# Tuning a minibinder against a putative adenylate kinase

The target is a putative adenylate kinase.

Target sequence: MNRIAITGVPGTGKTTVANLLKKNVMNLSEIYEKAADGREEDGTWIIDTEKMATIVSNESDEDDVIEGHLSHLLGISKIAIVLRCHPTELKRRLKKREYSDEKIQENLEAECLGIITNECLEEEIETWEVDTTDMTPEKTAKEIEEIMQGSKIYTIPNIDYSNCIMDLY

Starting minibinder: MTEEEREQAILSKFKKKALKFMNESLETFKETFKGMPQMDGFGERLEELIEEFKKATKYEDVSRVLKEFNLTHYVAMVIGSKLKN

Predicted structure:
């Protein structure tokens, strides 16, 4: 399993950054309907990760980039790269997307808690973090390419935004 | 409402969501390292931190304990994965 997962809370720039890489990219948001077991009453897709993993395995090459906030949960990736963003900046980015206040709050809380990185570690995937707070998409993409080329020394994930709790409210 | 009452309401709301996350992480940790007694000390520490988190009433303590929980979990997952090899 040689695929690379690019993941992170919505608003961290995953799609934009992934499309700048010198690799083929599969965007998981384009296959949610195919991978769903149904919908909840509010219209949210109930995703079957085994179904999604099968679709991705059949429709991508083993050296492709898989991009999406579920990409690290498919069991098909060698490396997970988690895009992080300081909650103050993340809030600014999410407000531009016309998300409801409730959806914005949920994403800010997830970033403050470090949920995505925690999930990657629980999947026992080699996990990298890239902080996008003050970086352009081009600079972020270059850092990701350096990780993929083996040009960076690995460090254990250590980005901690738990001190932003009061800023969320 | 006083500033202290507002702060407590915010912390209570956040702590409820954070505790759900922390308990799920502990459950995943226990399943991942089931049958590995060398990991029991990490499990016990995570449980202690959850209990400390429940008792925390000040912002500084809530933030500090969450940070310590996440760090302990990160280190435990790295060490445990190496021991499985």
């Amino acid at each position: 399993m040689n695929r690379i997962a690019i993941t992170g809370v919505p608003g961290t720039g995953k799609t934009t950054v992934a499309n700048l890489l010198k690799k083929n990219v599969m965007n998981l948001s384009e296959i949610y309907e195919k991978a769903a077991d149904g919908r909840e009453e509010d219209g949210t897709w109930i995703i079957d990760t085994e179904k999604m993993a099968t679709i991705v395995s059949n429709e991508s090459d083993e050296d492709d980039v898989i991009e999406g906030h579920l990409s690290h949960l498919l069991g098909i990736s060698k490396i997970a790269i988690v895009l992080r963003c300081h909650p103050t900046e993340l809030k600014r980015r999410l407000k531009k997307r016309e998300y409801s206040d409730e959806k914005i709050q949920e994403n800010l809380e997830a970033e403050c808690l470090g949920i995505i990185t925690n999930e990657c570690l629980e999947e026992e995937i080699e996990t990298w973090e890239v902080d996008t707070t003050d970086m352009t998409p081009e600079k972020t993409a270059k850092e990701i390419e350096e990780i993929m080329q083996g040009s960076k020394i690995y460090t254990i994930p250590n980005i901690d935004y738990s001190n932003c709790i009061m800023d969320l409210y | 409402m006083t500033e202290e009452e507002r702060e407590q309401a915010i912390l209570s709301k956040f702590k409820k969501k954070a505790l759900k996350f922390m308990n799920e992480s502990l459950e995943t940790f226990k399943e991942t390292f089931k049958g590995m007694p060398q990991m029991d000390g990490f499990g016990e520490r995570l449980e202690e931190l959850i209990e400390e988190f429940k008792k925390a009433t000040k912002y500084e303590d809530v933030s500090r304990v969450l940070k310590e929980f996440n760090l302990t979990h990160y280190v435990a997952m790295v060490i445990g994965s190496k021991l499985k090899n």

All structures and binding outcomes here are computer predictions, not laboratory measurements.

## Step 1: Ser14, Val59 and Lys81

Putting serine in place of the binder's Phe14, valine in place of Tyr59 and lysine in place of Ser81 leaves a much weaker predicted binder. The variant has no reliable bound position, so only the old contacts can guide us.

Phe14, on the binder's first helix, rests against target Cys112, Leu113, Ile165 and Tyr169. Tyr59, on the third helix, meets target Ile165 and Met166 and hydrogen-bonds to the backbone of Asn163, while Ser81 only grazes target Glu124. Removing both aromatic rings probably strips away hydrophobic contact. The starting design remains the baseline, the best design so far.

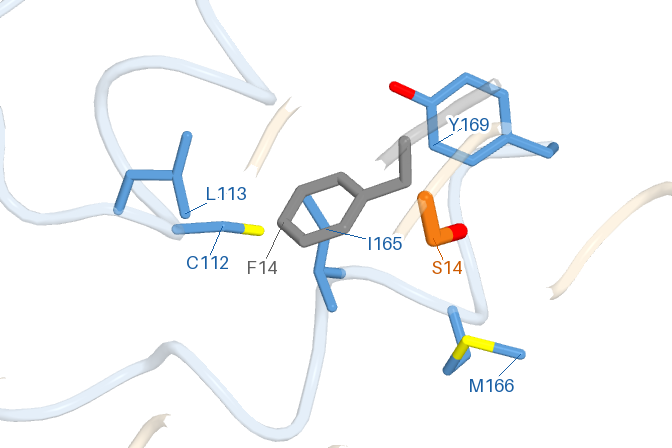
Serine in place of Phe14 near target Cys112, Leu113, Ile165, Met166 and Tyr169, with the old side chain gray, the new one orange and target residues blue. Dashes in these pictures mark polar contacts in a single prediction; the discussion ignores those that don't recur across predictions.

## Step 2: His25 and Asp66

The pairing of histidine in place of Ser25 and aspartate in place of Leu66 is worth a look, because it sharply impairs predicted binding. In the baseline, Ser25 hydrogen-bonds to target Asn118, and Leu66 lies against target Leu113 and Ser162. The variant cannot be placed with confidence. Burying a charge beside a leucine is usually costly, though the bulkier histidine could also contribute. Neither replacement is kept.

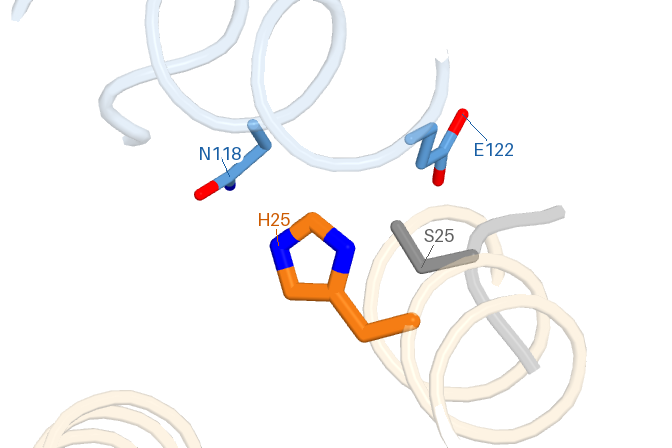
Histidine in place of Ser25, with target Asn118 and Glu122.

## Step 3: Pro18, Leu21 and Ala63

With proline in place of Ala18, leucine in place of Phe21 and alanine in place of Ser63, the binder likely ranks far below the baseline. No dependable complex emerges. Phe21 normally covers target Leu113, Ile115 and Asn118, whereas Ala18 only brushes target Leu113, and Ser63 skims the region around target Ser162. Leucine may cover less surface than the ring, and proline, lacking a backbone NH, may distort the first helix. The baseline stands.

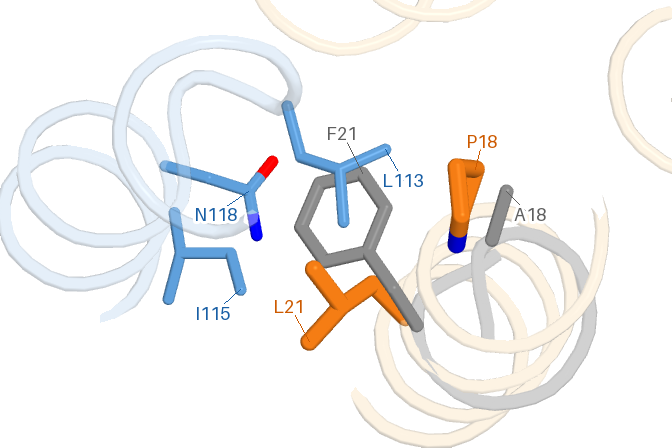
Leucine in place of Phe21 and proline in place of Ala18, overlaid on the baseline's pose beside target Leu113, Ile115 and Asn118.

## Step 4: Trp18 and Glu66

With tryptophan in place of Ala18 and glutamate in place of Leu66, the binder is expected to bind far less tightly. Its placement is uncertain, but both original residues sit near target Leu113. Tryptophan may be too large there, and glutamate repeats the acid-for-leucine exchange of step 2. The pair is dropped.

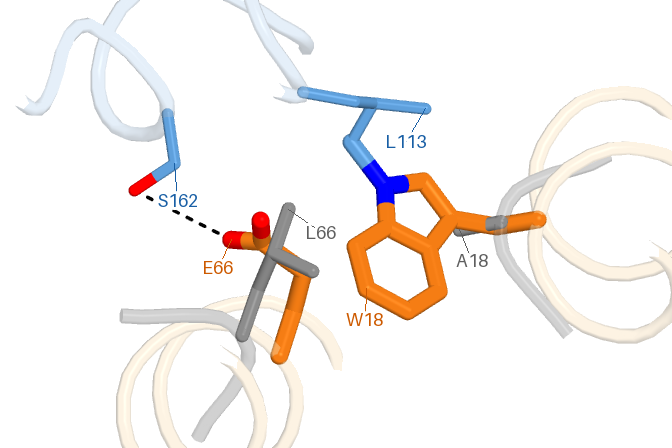
Glutamate in place of Leu66 and tryptophan in place of Ala18, with target Leu113 and Ser162.

## Step 5: Met18, Tyr28 and Arg32

Introducing methionine in place of Ala18, tyrosine in place of Thr28 and arginine in place of Thr32 leaves the binder much weaker in the prediction. In the baseline, Thr28 touches target Glu122, and Thr32 just reaches target Glu124. Arginine might seem suited to this acidic stretch, yet no trustworthy pose results. Every replacement adds bulk, so crowding is plausible, though its source is unknown. None carries forward.

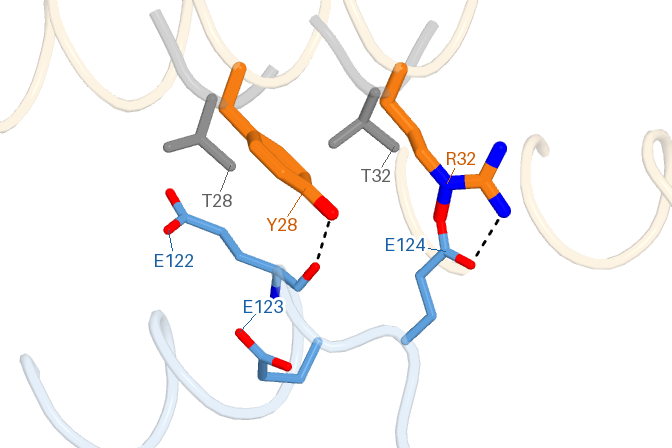
Tyrosine in place of Thr28 and arginine in place of Thr32, with target Glu122, Glu123 and Glu124.

## Step 6: Tyr18, Gly25 and Arg67

The combination of tyrosine in place of Ala18, glycine in place of Ser25 and arginine in place of Lys67 merits a look, because it greatly impairs modelled binding. The bound position is again unresolved. Glycine cannot supply serine's hydroxyl to target Asn118 and tends to loosen helices, while tyrosine may crowd position 18. Arginine preserves the charge beside target Asp160 and seems the mildest change, although it is not tested alone. The baseline is unchanged.

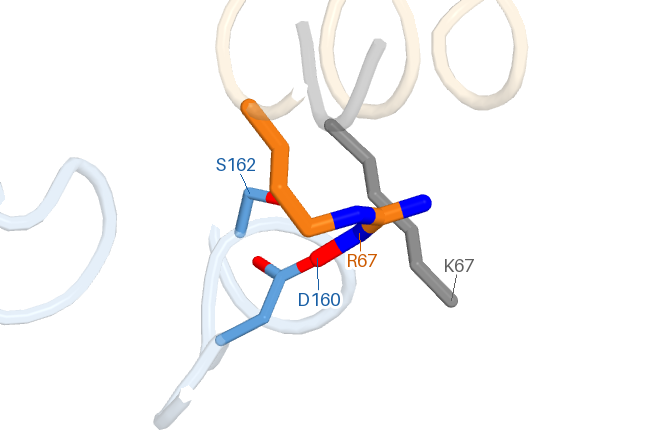
Arginine in place of Lys67, with target Asp160 and Ser162.

## Step 7: Arg17, Ile67 and Val77

With arginine in place of Lys17, isoleucine in place of Lys67 and valine in place of Met77, the binder likely ranks far above the baseline.

Arg17 keeps lysine's salt bridge to target Glu109, adds a hydrogen bond to the backbone of Glu106 and leans on Leu113. Its broad guanidinium group can serve several partners at once, which plausibly suits this target helix. Ile67 touches target Ser162 as well as Asp160, and the shorter Val77 holds target Leu121 while releasing Glu122.

Elsewhere, binder Ser63 gains a hydrogen bond to the backbone of target Ser162, and binder Leu71 and Val75 meet target Asn158 and Ile156, respectively. Binder His73 loses its hold on target Glu122. The credit cannot be divided, and all three replacements enter the new baseline.

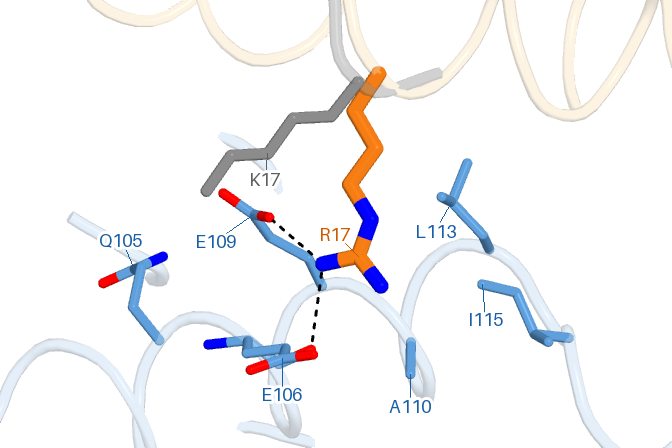
Arginine in place of Lys17, with target Gln105, Glu106, Glu109, Ala110, Leu113 and Ile115.

## Step 8: Leu13 and Glu21

With leucine in place of Lys13 and glutamate in place of Phe21, the binder is expected to bind much less tightly. Lys13 had rested on target Tyr169, and the variant has no credible docked position. Glutamate is the likelier cause, since it offers a charge to target Leu113 and Ile115 where a nonpolar ring used to lie. The step 7 baseline stays.

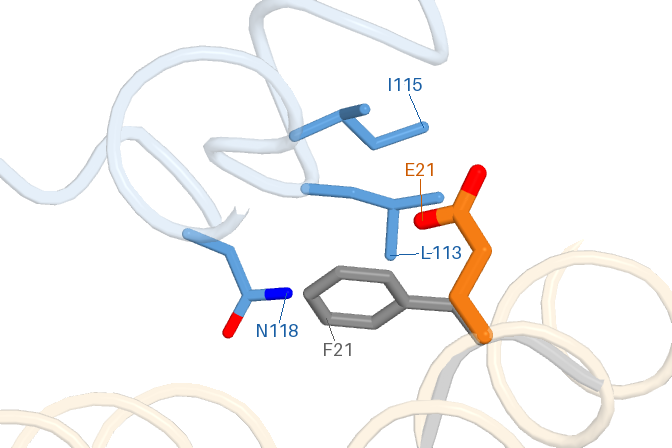
Glutamate in place of Phe21, overlaid on the baseline's pose beside target Leu113, Ile115 and Asn118.

## Step 9: Ser18 and Leu21

Using serine in place of Ala18 and leucine in place of Phe21 leaves a far weaker predicted binder, with no settled pose. Leucine also appeared in step 3, but its companion here is small and far less disruptive than proline. This suggests that the patch around target Leu113 and Ile115 needs the ring's size or shape as well as its hydrophobicity, although serine may share the blame. Both are discarded.

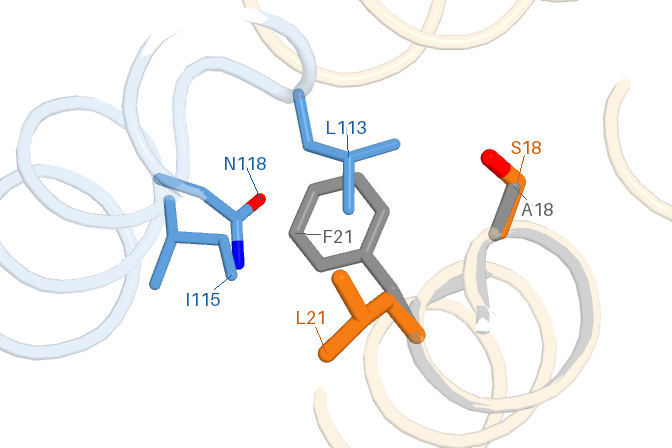
Leucine in place of Phe21 and serine in place of Ala18, overlaid on the baseline's pose beside target Leu113, Ile115 and Asn118.

## Step 10: Met11, Val14 and Phe74

The set of methionine in place of Leu11, valine in place of Phe14 and phenylalanine in place of Tyr74 deserves a look, because it severely impairs predicted binding. The complex cannot be modelled reliably. Leu11 had touched target Met166, and Tyr74 had lain on target Thr117, Leu121 and Pro157, so their replacements look conservative. Valine, however, is probably too short to span the Phe14 site, which in this baseline includes target Leu168. Nothing is retained.

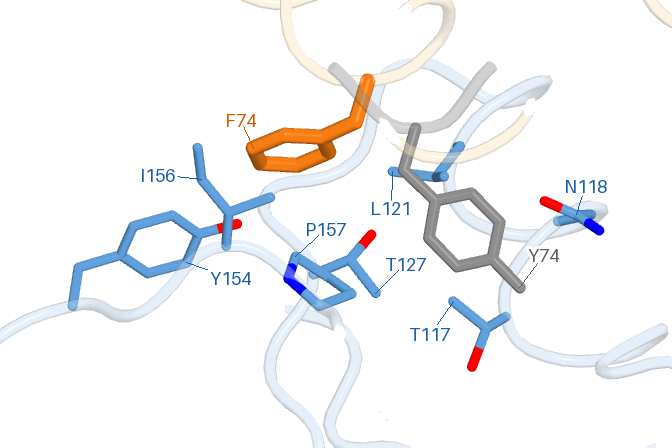
Phenylalanine in place of Tyr74, with target Thr117, Asn118, Leu121, Thr127, Tyr154, Ile156 and Pro157.

## Step 11: Val7 and Arg59

With valine in place of Glu7 and arginine in place of Tyr59, the binder likely ranks alongside the baseline. Both new residues still touch target Met166, but Arg59 gives up tyrosine's contact with target Ile165 and its hydrogen bond to the Asn163 backbone. Those interactions appear dispensable, unless other changes compensate, which points more toward Phe14 as the trouble in step 1. The baseline holds.

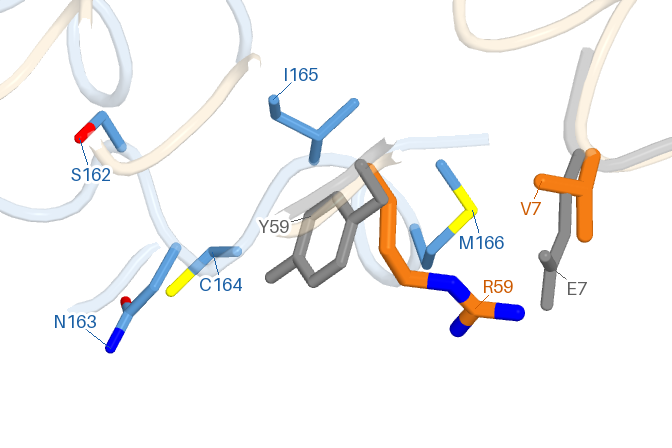
Arginine in place of Tyr59 and valine in place of Glu7, with target Ser162 through Met166.

## Step 12: Phe17 and Ile81

With phenylalanine in place of Arg17 and isoleucine in place of Ser81, the binder is expected to bind less tightly. Phe17 lies against target Glu109, Leu113 and Ile115, but the salt bridge and the hydrogen bond to Glu106 are gone. Ile81 touches target Glu124 without the hydrogen bond that serine makes in this baseline. Binder Asn70 also trades its bond to the target Leu113 backbone for one to Asp160. Nonpolar contact seems a poor substitute beside these glutamates, and the pair is set aside.

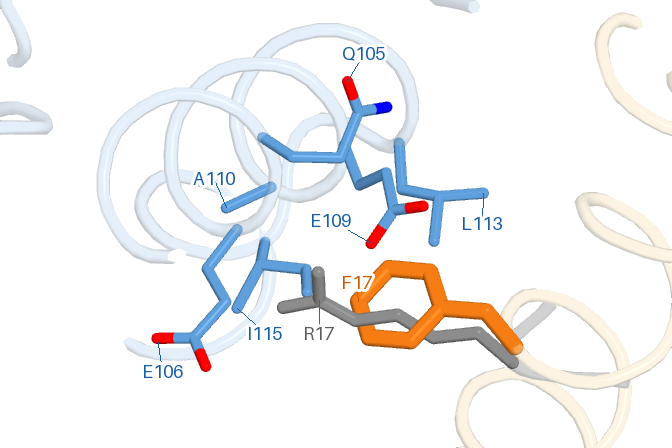
Phenylalanine in place of Arg17, with target Gln105, Glu106, Glu109, Ala110, Leu113 and Ile115.

## Step 13: Arg13 and Phe66

Placing arginine in place of Lys13 and phenylalanine in place of Leu66 leaves a weaker predicted binder. Arg13 keeps target Tyr169 and adds a salt bridge to Glu109, while Phe66 retains leucine's partners. However, binder Phe14 loses target Leu168, and binder Phe21 loses target Leu113. The larger residue at 66 may displace these rings, outweighing the new salt bridge. Neither replacement is adopted.

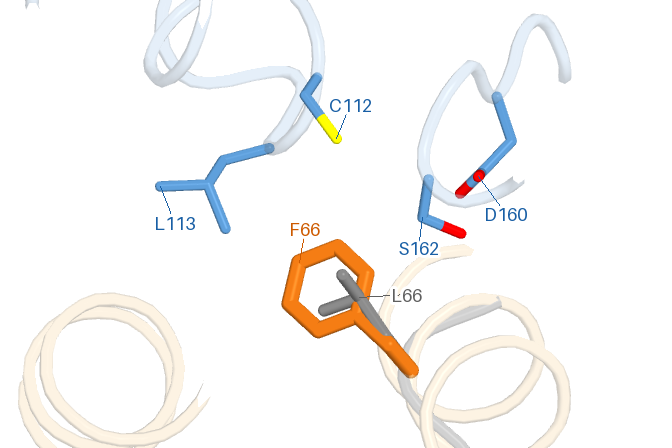
Phenylalanine in place of Leu66, with target Cys112, Leu113, Asp160 and Ser162.

## Step 14: Asn13 and Leu75

The pairing of asparagine in place of Lys13 and leucine in place of Val75 is worth examining, because it impairs modelled binding. The shorter Asn13 has no lasting contact with target Tyr169, and Leu75 only skims target Ile156. Binder Leu11 leaves target Met166, and Phe14 and Phe21 lose the same partners as in step 13. Those losses therefore do not require Phe66, and may instead relate to changing Lys13. The baseline is kept.

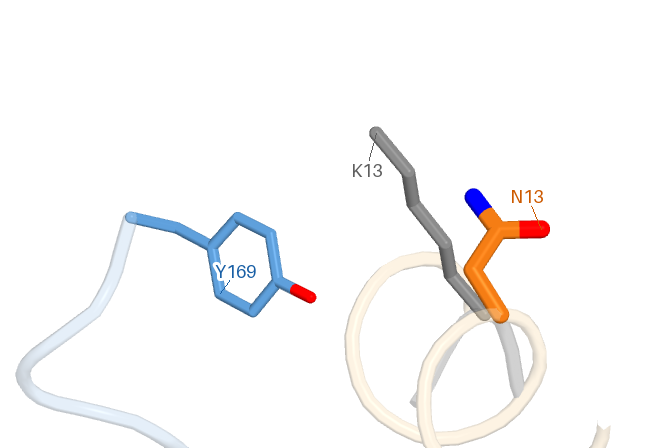
Asparagine in place of Lys13, with target Tyr169.

## Step 15: Lys67 and Arg74

With lysine in place of Ile67 and arginine in place of Tyr74, the binder likely ranks above the baseline. Position 67 returns to its starting residue, touching target Asp160 but no longer Ser162.

Arg74 loses target Thr117 but keeps Leu121 and Pro157. It also forms a salt bridge with Glu129, on a target strand, and hydrogen-bonds to the target's loop backbone at Pro157 and Ile159. A long chain with a charged tip seems to suit this mixed site, despite the positive target Arg84 nearby and the loss of the contacts made by binder Leu71 and Val75. Arg74 is the likelier contributor, though it is not isolated. Both replacements join the baseline.

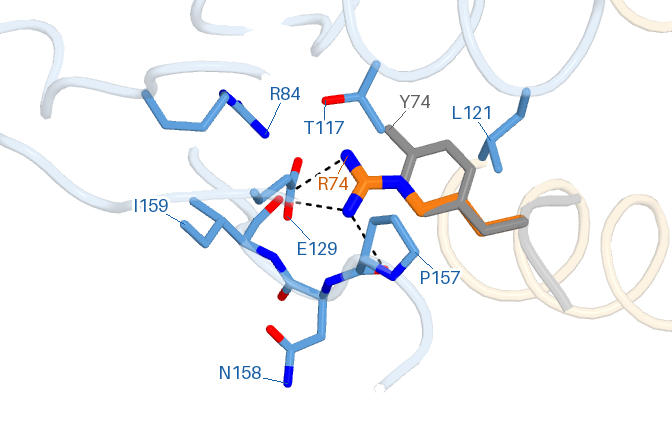
Arginine in place of Tyr74, with target Arg84, Thr117, Leu121, Glu129, Pro157, Asn158 and Ile159.

## Step 16: Val18, Trp59 and Ala67

With valine in place of Ala18, tryptophan in place of Tyr59 and alanine in place of Lys67, the binder is expected to bind less tightly. Val18 makes fuller contact with target Leu113, and Trp59 reaches target Tyr169 but drops the hydrogen bond to Asn163. Ala67 scarcely reaches target Asp160. Although new hydrogen bonds appear elsewhere, binder Glu7, Ile10 and Leu11 all part from target Met166, perhaps pushed away by the added bulk. The step 15 baseline stands.

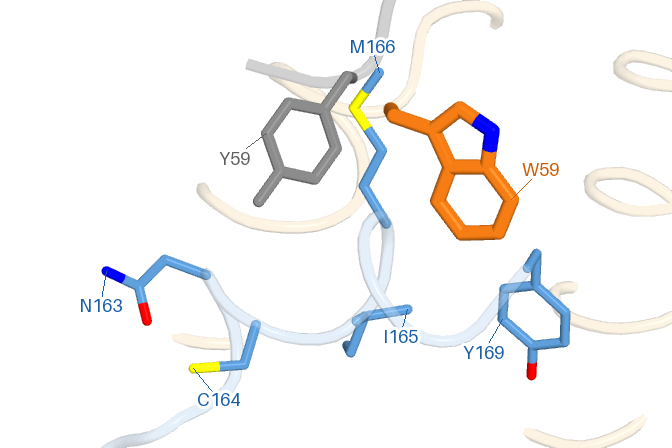
Tryptophan in place of Tyr59, with target Asn163, Cys164, Ile165, Met166 and Tyr169.

## Step 17: Glu10, Lys14 and Gln70

Putting glutamate in place of Ile10, lysine in place of Phe14 and glutamine in place of Asn70 leaves a much weaker predicted binder, which docks differently. Glu10 loses isoleucine's contacts with target Met166 and Tyr169. Lys14 abandons the hydrophobic site to touch target Met166 and pair with Asp167, while Gln70 hydrogen-bonds to target Tyr169 instead of the Leu113 backbone. Charging two nonpolar positions probably undermines the original fit, and the replacements are not kept.

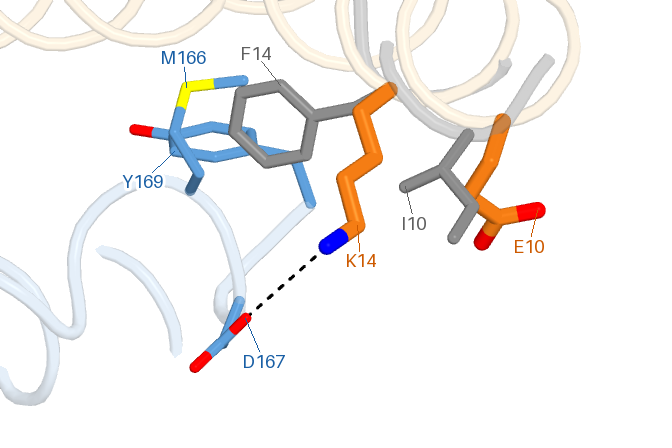
Lysine in place of Phe14 and glutamate in place of Ile10 near target Met166, Asp167 and Tyr169, with the old binder overlaid on the new pose.

## What this target wants from a binder

The best design comes from step 15. It differs from the start by Arg17, Arg74 and Val77, and it is predicted to bind far better, with a confidently modelled interface.

Final sequence: MTEEEREQAILSKFKKRALKFMNESLETFKETFKGMPQMDGFGERLEELIEEFKKATKYEDVSRVLKEFNLTHRVAVVIGSKLKN

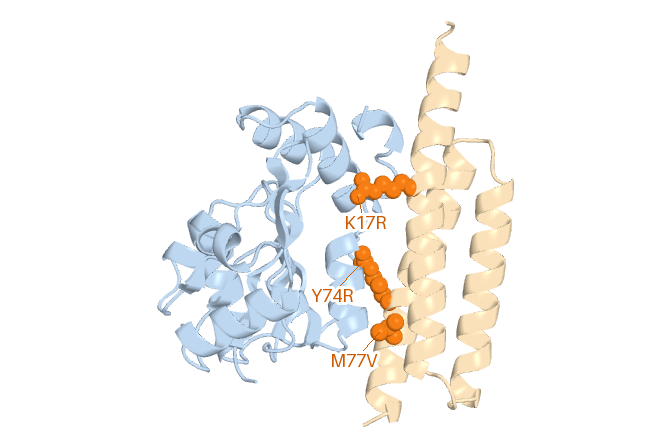
The whole final complex, with the target pale blue, the binder pale orange and side chains that differ from the start as orange spheres.

The predictions favor a hydrophobic center built from the binder's first and third helices. Phe14, Phe21 and Leu66 surround target Leu113, while Ile10 and Leu11 cover target Met166. Aromatic rings appear best at 14 and 21, and a medium nonpolar side chain at 66. Every variant altering these three positions fares worse, though always with other replacements present.

Around that center, the predictions favor long, positive side chains that also reach the target's backbone: Arg17 at target Glu109 and Glu106, and Arg74 at target Glu129, Pro157 and Ile159. The best design also has a compact Val77 against target Leu121, Lys13 on target Tyr169, and hydrogen bonds from Ser25, Ser63, Asn70 and His73. Positions 7 and 59 show some tolerance.

The predictions argue against charges in the hydrophobic center, smaller residues at 14 or 21, nonpolar residues replacing polar partners of the target's glutamates, and probably any departure from alanine at 18.